Interviewer: The target is a cation transporter dimerization domain-containing protein from Lactiplantibacillus, possibly just one domain of it, with this sequence: MQLINYSDPKVEKNYINTIQQIDGVNQVNAIDVQYSGSLVALSLVIAVSPRMTVAASFQLSERIEQVMRNQYGIIDTKVMFMPQT

The starting design is this antibody Fv: VH: QVQLVQSGAEVKKPGASVKVSCRASGYTFTDHPISWVRQAPGQGLEWMGWIEPGSGRTDYSQKLQGRVTMTTDTSTNTVYMELRTLQSDDTAVYYCAREVGVTGGYDDDYTIDVWGQGTTVTVSS VL: DVVMTQSPLSLPVTLGQPASISCRSSQSLLSNGGKYSLNWFQQGPGQSPRRLIYKVSKRSSGVPDRFSGSGSGTDFTLKISRVEAEDVGVYYCMQMVGSSTTFGGGTKVEIK

Predicted complex (target, then binder):
């Protein structure tokens, strides 16, 4: 199975809008959507409050994964955090 | 019961440094950043900076950048604030204070809910 | 940086009468979460500050209901419906939007 690195800008915009409504997410700074057949894998760079602890950011990543699973059926979401400047 | 207990009063000469400790208890130390705030005699509150205990990440006020260093010891649940090159206008009460998210957990907005008792630092010749 | 301006600087009040303290910010305090990061603290003589109000209008545990907070945008108010003797001290507003933290200059409340 080959991964196809094609993304629909409308689909990416929908994902970004959904994620940016989650409490604690200040901005989606980067999104990469990879397809393998019908499977979707997300990689995200998320801006958060500089005051957010590492422990809280881990809990936020689990919340993002849950939201994307529930709304879009996406089970492979990876999140990297950075402080918003 | 959440508590922040600070080290005792200090008298320093101009040019010296001071290191104030703040020991936390009653909560998980690495879950909350600690702010430092000072108050000169008869004056208002001035924010100095904050530190995240688990990561050691810091952010300092522009006024104090280069003169202040904050550190932690997670084995003793203690935050330290060091202010270098002291002058007489650094005479103040220095407070540590616990930051929390306004709705708990991961949040966009933060507040201060608990203050230490304060540490008086006097800088005089 | 965000400048917080309180008025009045000194507020002599008569026991049992209302008091009102204003806090104005140099820019909107609205966060990405749609909340205002505006807090009020009281500092009694010789004491550490204690939080009265957070999130504009939420009272901290143990704070009497004679204290109320309101406001939006750049204009915020702390009200004491009936001032009591223990209310003397200095009141500070504070904002914590993003990485910024600034206090107002303080309002000294005293009984006349």
């Amino acid at each position: 199975m080959q991964l196809i690195n094609y993304s629909d800008p409308k689909v990416e915009k929908n994902y970004i809008n959904t994620i940016q409504q989650i409490d604690g997410v200040n901005q989606v700074n980067a999104i990469d959507v990879q397809y393998s057949g019908s499977l979707v894998a997300l990689s995200l760079v998320i801006a958060v409050s500089p005051r957010m602890t590492v422990a809280a950011s881990f809990q936020l990543s689990e919340r993002i994964e849950q939201v994307m699973r529930n709304q879009y059926g996406i089970i492979d979401t990876k999140v990297m955090f950075m402080p918003q400047t | 019961q959440v508590q922040l207990v600070q080290s005792g009063a200090e008298v320093k000469k101009p040019g010296a440094s001071v290191k104030v400790s703040c020991r936390a208890s009653g909560y998980t130390f690495t879950d909350h950043p600690i702010s430092w705030v000072r108050q000169a005699p008869g004056q208002g509150l001035e924010w100095m900076g904050w530190i995240e205990p688990g990561s050691g990440r810091t952010d300092y006020s522009q006024k104090l950048q280069g003169r202040v260093t904050m550190t932690t010891d997670t084995s003793t649940n203690t935050v330290y604030m060091e202010l270098r090159t002291l002058q007489s206008d650094d005479t103040a009460v220095y407070y540590c204070a616990r930051e929390v998210g306004v709705t708990g957990g991961y949040d966009d907005d933060y507040t201060i809910d608990v203050w230490g008792q304060g540490t008086t630092v006097t800088v005089s010749s | 940086d965000v400048v917080m301006t309180q008025s009045p600087l000194s507020l002599p009040v008569t026991l049992g009468q209302p008091a009102s303290i204003s806090c104005r910010s140099s820019q909107s305090l609205l966060s990405n979460g749609g909340k205002y990061s505006l807090n009020w603290f009281q500092q009694g003589p010789g004491q550490s500050p204690r939080r009265l109000i957070y999130k504009v209008s939420k009272r901290s545990s143990g704070v009497p209901d004679r204290f109320s907070g309101s406001g939006s945008g750049t204009d915020f108010t702390l009200k004491i419906s009936r001032v009591e003797a223990e209310d003397v001290g200095v009141y500070y507003c504070m904002q914590m939007v993003g990485s910024s933290t600034t206090f107002g200059g303080g309002t000294k409340v005293e009984i006349k």

How does it sit?

Designer: It gathers around the target's Ser49 to Thr53 loop. I number each chain sequentially, with H: for heavy, L: for light and no prefix for the target. Arg51 forms a salt bridge with H:Glu99 and hydrogen bonds with L:Gly98 and L:Thr101. H:Glu52 and H:Arg57 bond to the nearby target backbone, while H:Tyr106 lies against the helix bearing Gln59, Leu60 and Arg63. All structures and binding effects here are computed, not measured, and reflect a prediction model's judgment of the interface.

Interviewer: What happens with H:Asp31 to Phe and H:Gly105 to Leu?

Designer: Computed binding goes up sharply, making this variant the current lead. Both old residues only graze the target. H:Phe31 now rests against Ala55 and Gln59 and bonds to Thr53 through its backbone, while H:Leu105 covers Ala56 and Gln59. H:Thr30 and L:Ser100 also gain backbone hydrogen bonds. Bulky nonpolar groups probably suit the surface left open by those small alanines, though the two replacements share the credit.

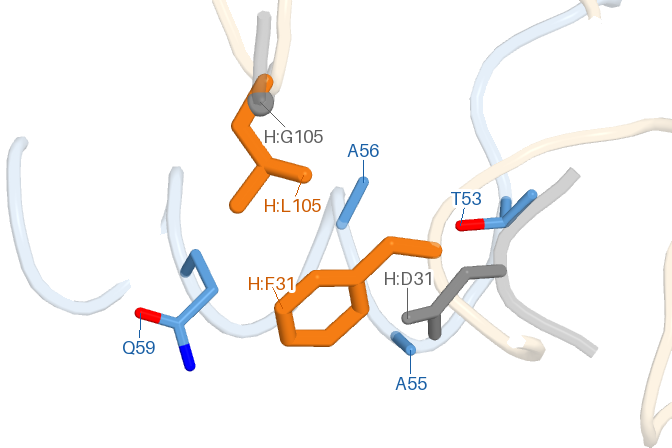
H:Asp31 to Phe and H:Gly105 to Leu beside Thr53, Ala55, Ala56 and Gln59, with old side chains gray, new ones orange and target residues blue. Dashes in these pictures mark polar contacts in a single prediction; the text follows the consensus of the predictions, so the two can differ.

Interviewer: How about H:Thr30 to Ser, H:Asp107 to Glu and L:Thr101 to Tyr?

Designer: Predicted affinity decreases steeply, and no reliable pose emerges. In the lead, H:Asp107 sits near the like-charged Asp23, a repulsion glutamate would not relieve. Tyrosine may also be too large to take over the L:Thr101 bond to Arg51.

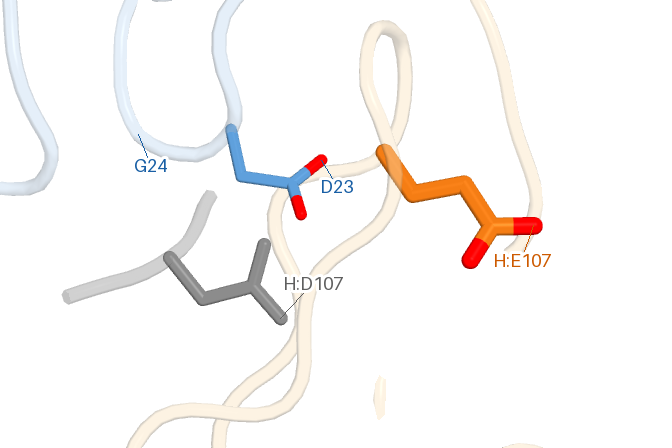
H:Asp107 to Glu, overlaid near Asp23 and Gly24.

Interviewer: And H:Phe31 back to Asp, with H:Tyr106 to Phe?

Designer: That underperforms badly in silico. H:Asp31 gives up the Ala55 and Gln59 contacts and the Thr53 bond. Without the hydroxyl, H:Phe106 keeps its helix contacts but loses Asp23 and Met52. Either loss could matter.

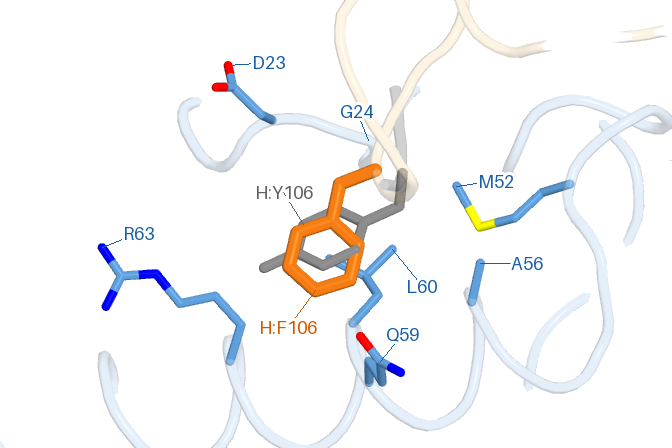
H:Tyr106 to Phe among Asp23, Met52, Gln59, Leu60 and Arg63.

Interviewer: What of H:Arg57 to His and L:Thr101 to Lys?

Designer: They are expected to reduce affinity greatly, and the placement becomes uncertain. Histidine may be too short for arginine's bonds to the Pro50 and Met52 backbone, and lysine would put a positive charge beside Arg51.

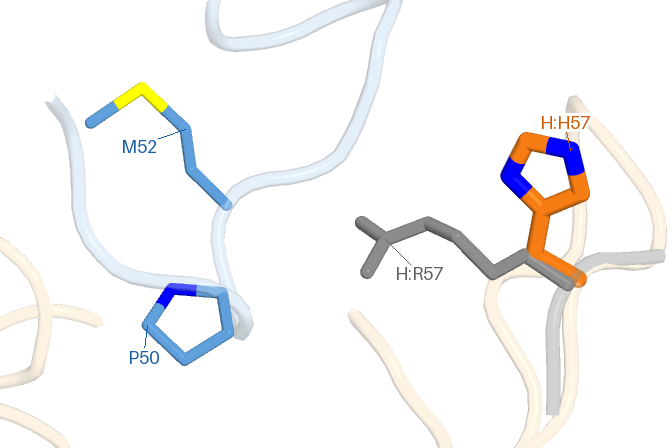
H:Arg57 to His, overlaid beside Pro50 and Met52.

Interviewer: Suppose we take H:Asp107 to Phe, L:Asn32 to Phe and L:Ser99 to Thr.

Designer: Computed binding goes down a long way. H:Phe107 removes the repulsion with Asp23 but finds no stable partner. L:Phe32 turns a glancing contact into packing against Asn26, Gln27 and Gln84, and L:Thr99 behaves like the serine. Elsewhere, H:Trp50 loses Pro50 and H:Tyr106 loses Arg63, so the added bulk may disturb the central fit.

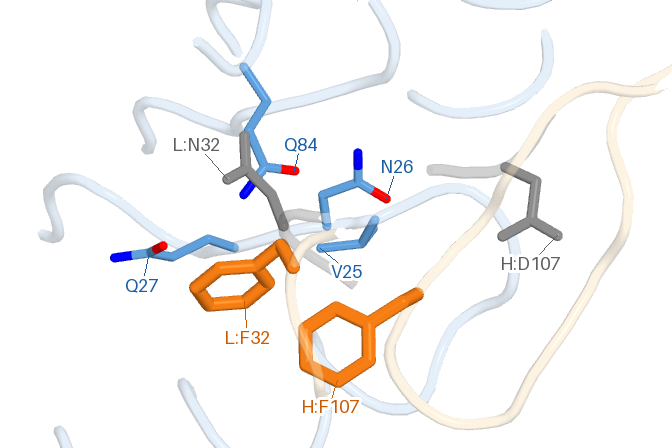
H:Asp107 to Phe and L:Asn32 to Phe, overlaid near Val25, Asn26, Gln27 and Gln84.

Interviewer: What do H:Glu99 to Asp and H:Asp108 to Tyr do?

Designer: The variant falls far below the lead in silico. The shorter H:Asp99 still bridges to Arg51. H:Tyr108 extends from the original Gly24 contact to Asp23, Met52, Ala56 and Leu60, but the pose shifts. H:Tyr106 loses Asp23 and Met52, and H:Phe31 loses its Thr53 bond. The new ring seems to compete for a surface already occupied.

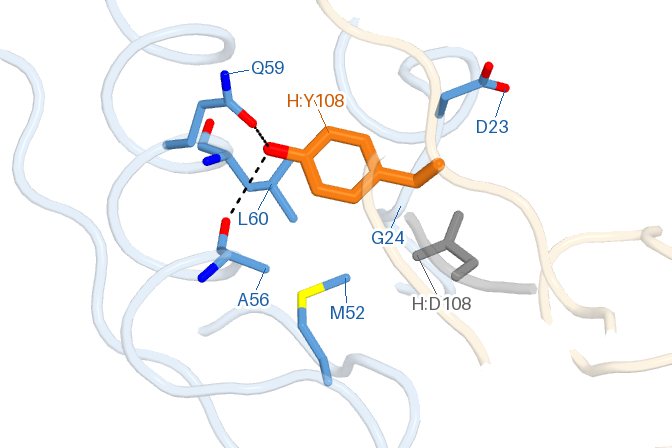
H:Asp108 to Tyr, overlaid among Asp23, Gly24, Met52, Ala56 and Leu60.

Interviewer: And H:Asp108 to His with L:Thr101 to Gln?

Designer: Predicted affinity drops heavily, leaving no trustworthy pose. The old residues touch Gly24 and bond to Arg51, respectively. Glutamine can form hydrogen bonds too, but its length may not fit where threonine does. Histidine's part is unclear.

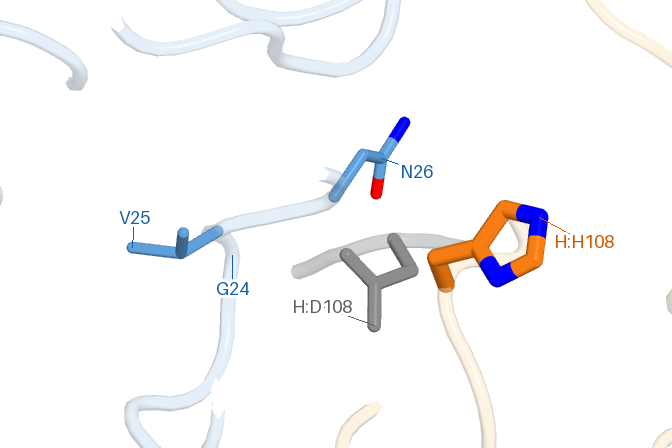
H:Asp108 to His, overlaid near Gly24, Val25 and Asn26.

Interviewer: Take H:Pro33 to Gln, H:Glu52 to Leu and H:Tyr110 to Met.

Designer: A large reduction in affinity is expected, with no dependable arrangement. All three originals touch the central loop: the first two at Thr53, the tyrosine at Ser49 and Arg51. Leucine's side chain cannot reproduce glutamate's hydrogen bond to the Val54 backbone, which is one plausible cause.

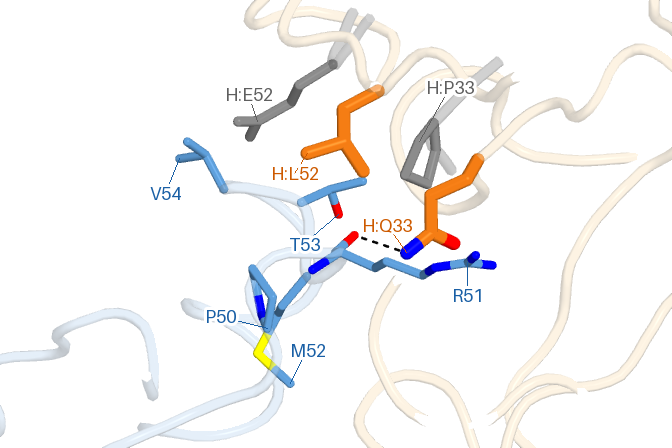
H:Glu52 to Leu and H:Pro33 to Gln along the target from Pro50 to Val54.

Interviewer: What about H:Glu52 to Asp and L:Gly33 to Lys?

Designer: Predicted affinity clearly increases, and this becomes the current lead. H:Asp52 preserves the Thr53 contact and Val54 bond, and H:Ser55 now touches Val54. Where glycine had no lasting contact, L:Lys33 meets Asn26 and bonds to the backbone of Gln20, Ile22 and Val25. Its amino group suits backbone carbonyls, so it may supply much of the gain, though it isn't tested alone.

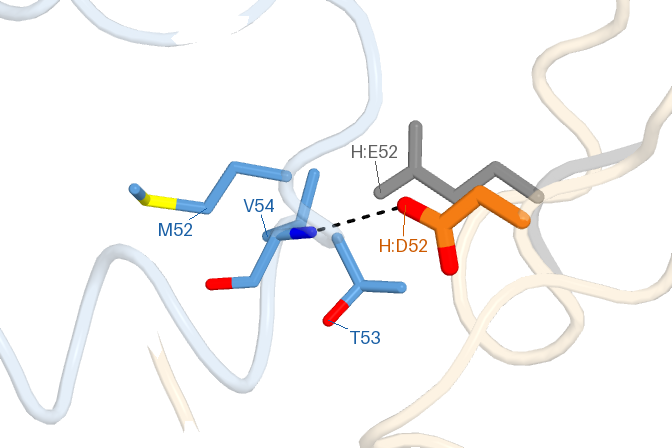
H:Glu52 to Asp beside Met52, Thr53 and Val54.

Interviewer: How do H:Glu99 to Val and L:Ser100 to Arg fare?

Designer: Computed binding plunges, and the complex has no convincing pose. Valine cannot form the salt bridge to Arg51. L:Ser100 bonds to that same residue through its backbone, and an arginine there could repel it.

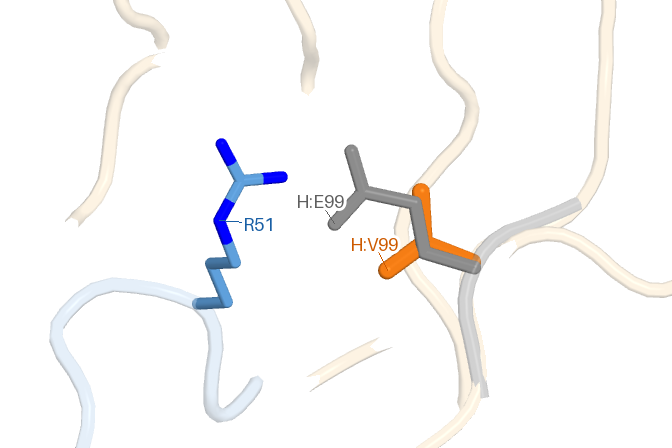
H:Glu99 to Val, overlaid beside Arg51.

Interviewer: And H:Thr30 to Ile, H:Tyr110 to Trp and L:Lys33 to Trp?

Designer: Together they are expected to reduce affinity substantially. H:Ile30 keeps its Thr53 bond and adds Ala55, while H:Trp110 bonds to Ser49 and adds Met52. L:Trp33 contacts Asn26, Val48 and Ser49 but forfeits lysine's backbone bonds. H:Leu105 also loses Ala56 and Gln59, and H:Tyr106 loses Arg63. The new contacts apparently cannot make up for those losses.

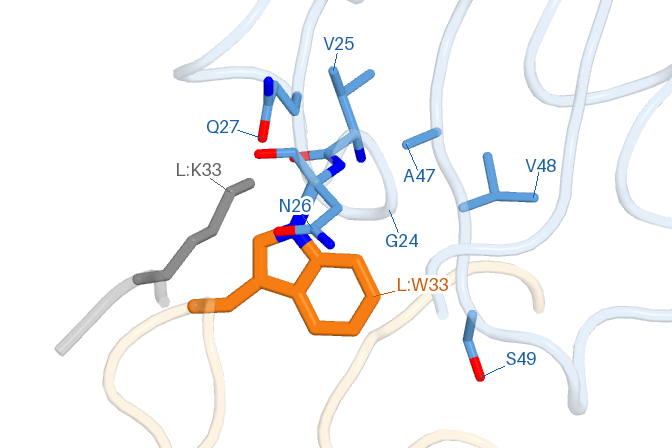
L:Lys33 to Trp near Val25, Asn26, Val48 and Ser49.

Interviewer: What comes of H:Pro33 to Leu, H:Asp107 to Ser and L:Met96 to Ser?

Designer: This variant plainly outperforms in silico and takes over as the current lead. H:Leu33 reaches Arg51 as well as Thr53. H:Ser107 only brushes the target, but removes the negative charge near Asp23. L:Ser96 trades methionine's packing against Arg51 for a backbone hydrogen bond to it. Less repulsion and a snugger fit around the loop could both contribute.

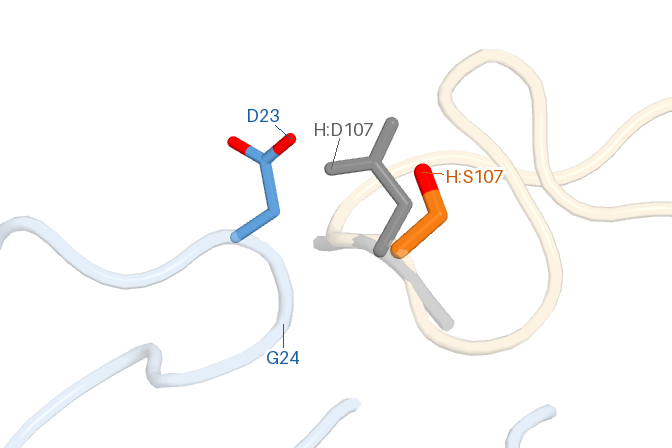
H:Asp107 to Ser near Asp23 and Gly24.

Interviewer: How about H:Asp52 to His and H:Tyr110 to Arg?

Designer: Predicted affinity decreases sharply, with no settled pose. Histidine may fit poorly where a carboxylate bonds to the Val54 backbone. Arginine would swap a ring lying against Ser49, Arg51 and Met52 for a charge that could repel Arg51.

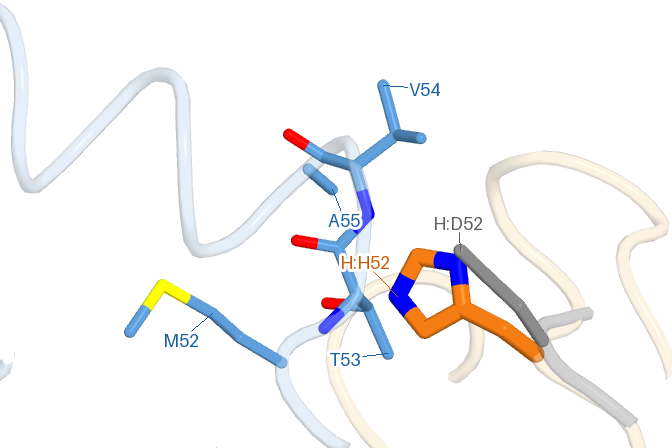
H:Asp52 to His, overlaid near Met52, Thr53, Val54 and Ala55.

Interviewer: And H:Arg57 to Tyr, with L:Ser96 back to Met?

Designer: Computed binding is about unchanged, so the lead stays. H:Tyr57 exchanges the Pro50 and Met52 backbone bonds for contact with Val54. L:Met96 packs against Arg51 while keeping the backbone bond, so that bond doesn't require serine. Both positions seem to allow alternatives, unless opposite effects cancel.

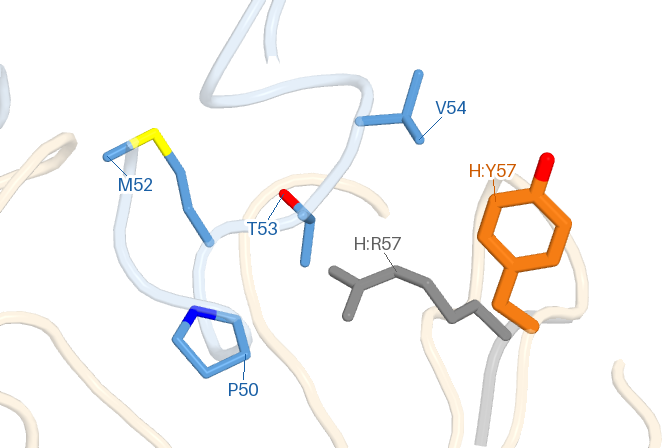
H:Arg57 to Tyr beside Pro50, Met52, Thr53 and Val54.

Interviewer: What follows from H:Thr30 to Leu, H:Phe31 to Tyr and H:Tyr106 to Lys?

Designer: Computed binding goes down distinctly. H:Leu30 retains its backbone bond to Thr53. H:Tyr31 loses its own, but still covers Ala55 and Gln59 and adds a bond to Gln59. H:Lys106 gains a backbone bond with Gly24 while losing Met52 and Gln59. A slender, positive side chain next to Arg63 is probably a poor substitute for the ring.

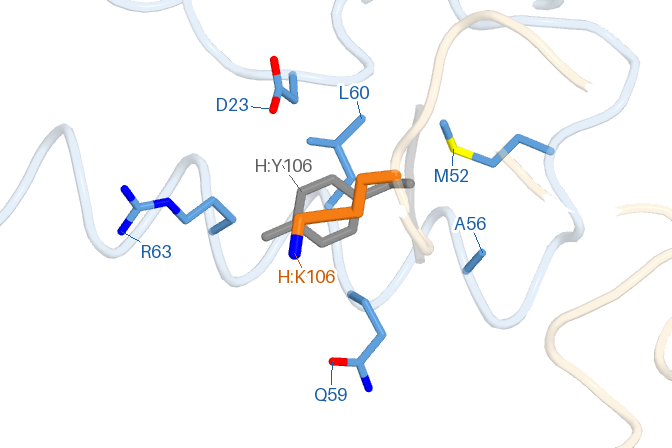
H:Tyr106 to Lys among Met52, Gln59, Leu60 and Arg63.

Interviewer: What about H:Asp108 to Ile and L:Ser100 to Gly?

Designer: Predicted affinity holds roughly level, and neither is carried forward. H:Ile108 sits against Gly24 and Asn26, which aspartate only skims in this lead, without evident benefit. L:Gly100 keeps the Arg51 bond, as a backbone interaction needs no side chain.

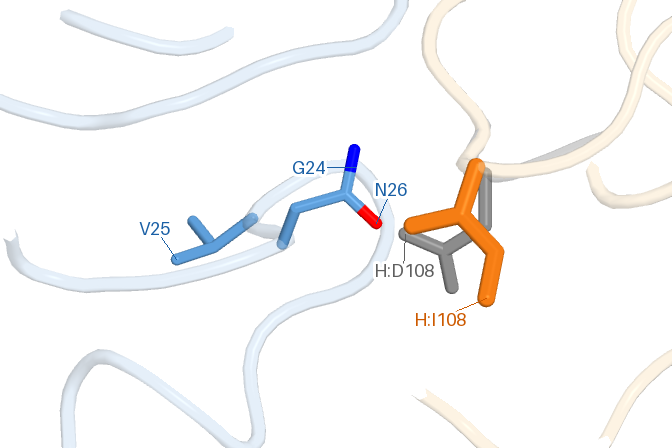
H:Asp108 to Ile beside Gly24, Val25 and Asn26.

Interviewer: And H:Glu99, L:Ser96 and L:Thr101, each to Tyr?

Designer: The variant underperforms severely in silico and lacks a credible pose. All three original residues bond to Arg51. The rings remove its countercharge and probably crowd the space it occupies.

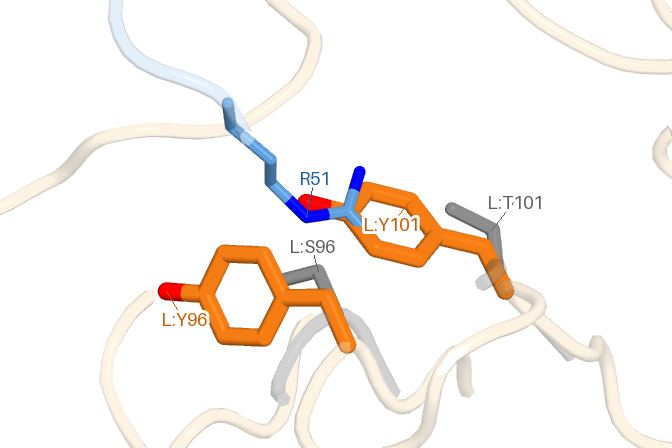
L:Ser96 to Tyr and L:Thr101 to Tyr, overlaid around Arg51.

Interviewer: What happens with H:Glu99 to Ile and L:Ser100 to Tyr?

Designer: They are expected to reduce affinity drastically, with no reliable placement. Isoleucine cannot pair with the charge of Arg51, and tyrosine may distort the light-chain loop whose backbone holds that residue.

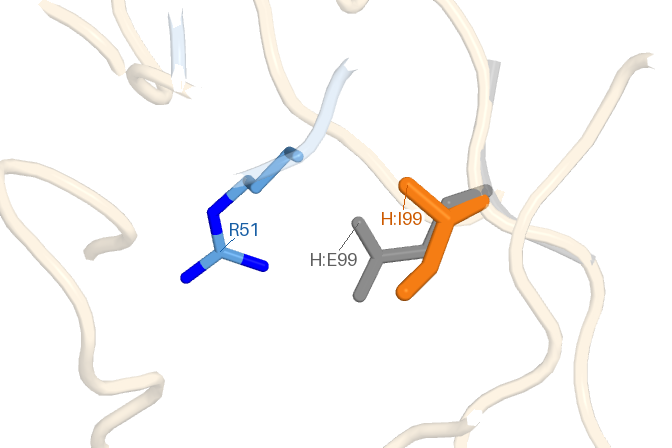
H:Glu99 to Ile, overlaid next to Arg51.

Interviewer: Which design is best overall?

Designer: The one combining H:Asp31 to Phe, H:Pro33 to Leu, H:Glu52 to Asp, H:Gly105 to Leu, H:Asp107 to Ser, L:Gly33 to Lys and L:Met96 to Ser. Its interface is confidently modelled, and its predicted affinity is far above the starting design's.

Its sequence is: VH: QVQLVQSGAEVKKPGASVKVSCRASGYTFTFHLISWVRQAPGQGLEWMGWIDPGSGRTDYSQKLQGRVTMTTDTSTNTVYMELRTLQSDDTAVYYCAREVGVTGLYSDDYTIDVWGQGTTVTVSS VL: DVVMTQSPLSLPVTLGQPASISCRSSQSLLSNKGKYSLNWFQQGPGQSPRRLIYKVSKRSSGVPDRFSGSGSGTDFTLKISRVEAEDVGVYYCMQSVGSSTTFGGGTKVEIK

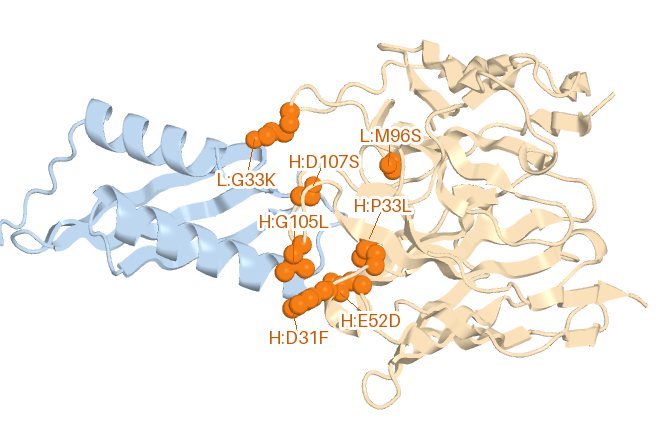
The whole final complex, with the target pale blue, the binder pale orange and side chains that differ from the start as orange spheres.

Interviewer: So what does this target want from a binder?

Designer: The predictions favor enclosing Arg51 with glutamate at H:99, threonine at L:101 and backbone bonds from a light-chain loop that stays small at L:100. Every variant changing H:99 or L:101 fares far worse, although each carries other replacements too. Along the same stretch of target, they favor leucine at H:33, tyrosine at H:110 and a carboxylate at H:52 for the Val54 backbone.

For the helix from Ala55 to Arg63, they favor phenylalanine at H:31, leucine at H:105 and tyrosine at H:106. At the edge, lysine at L:33 suits the backbone around Gln20 to Val25, and a small neutral residue at H:107 suits the vicinity of Asp23. H:57, H:108 and L:96 appear to allow some variety.

The predictions argue against losing the Arg51 salt bridge, bringing positive charge close to that arginine, and adding rings that gain new contacts at the expense of the established fit.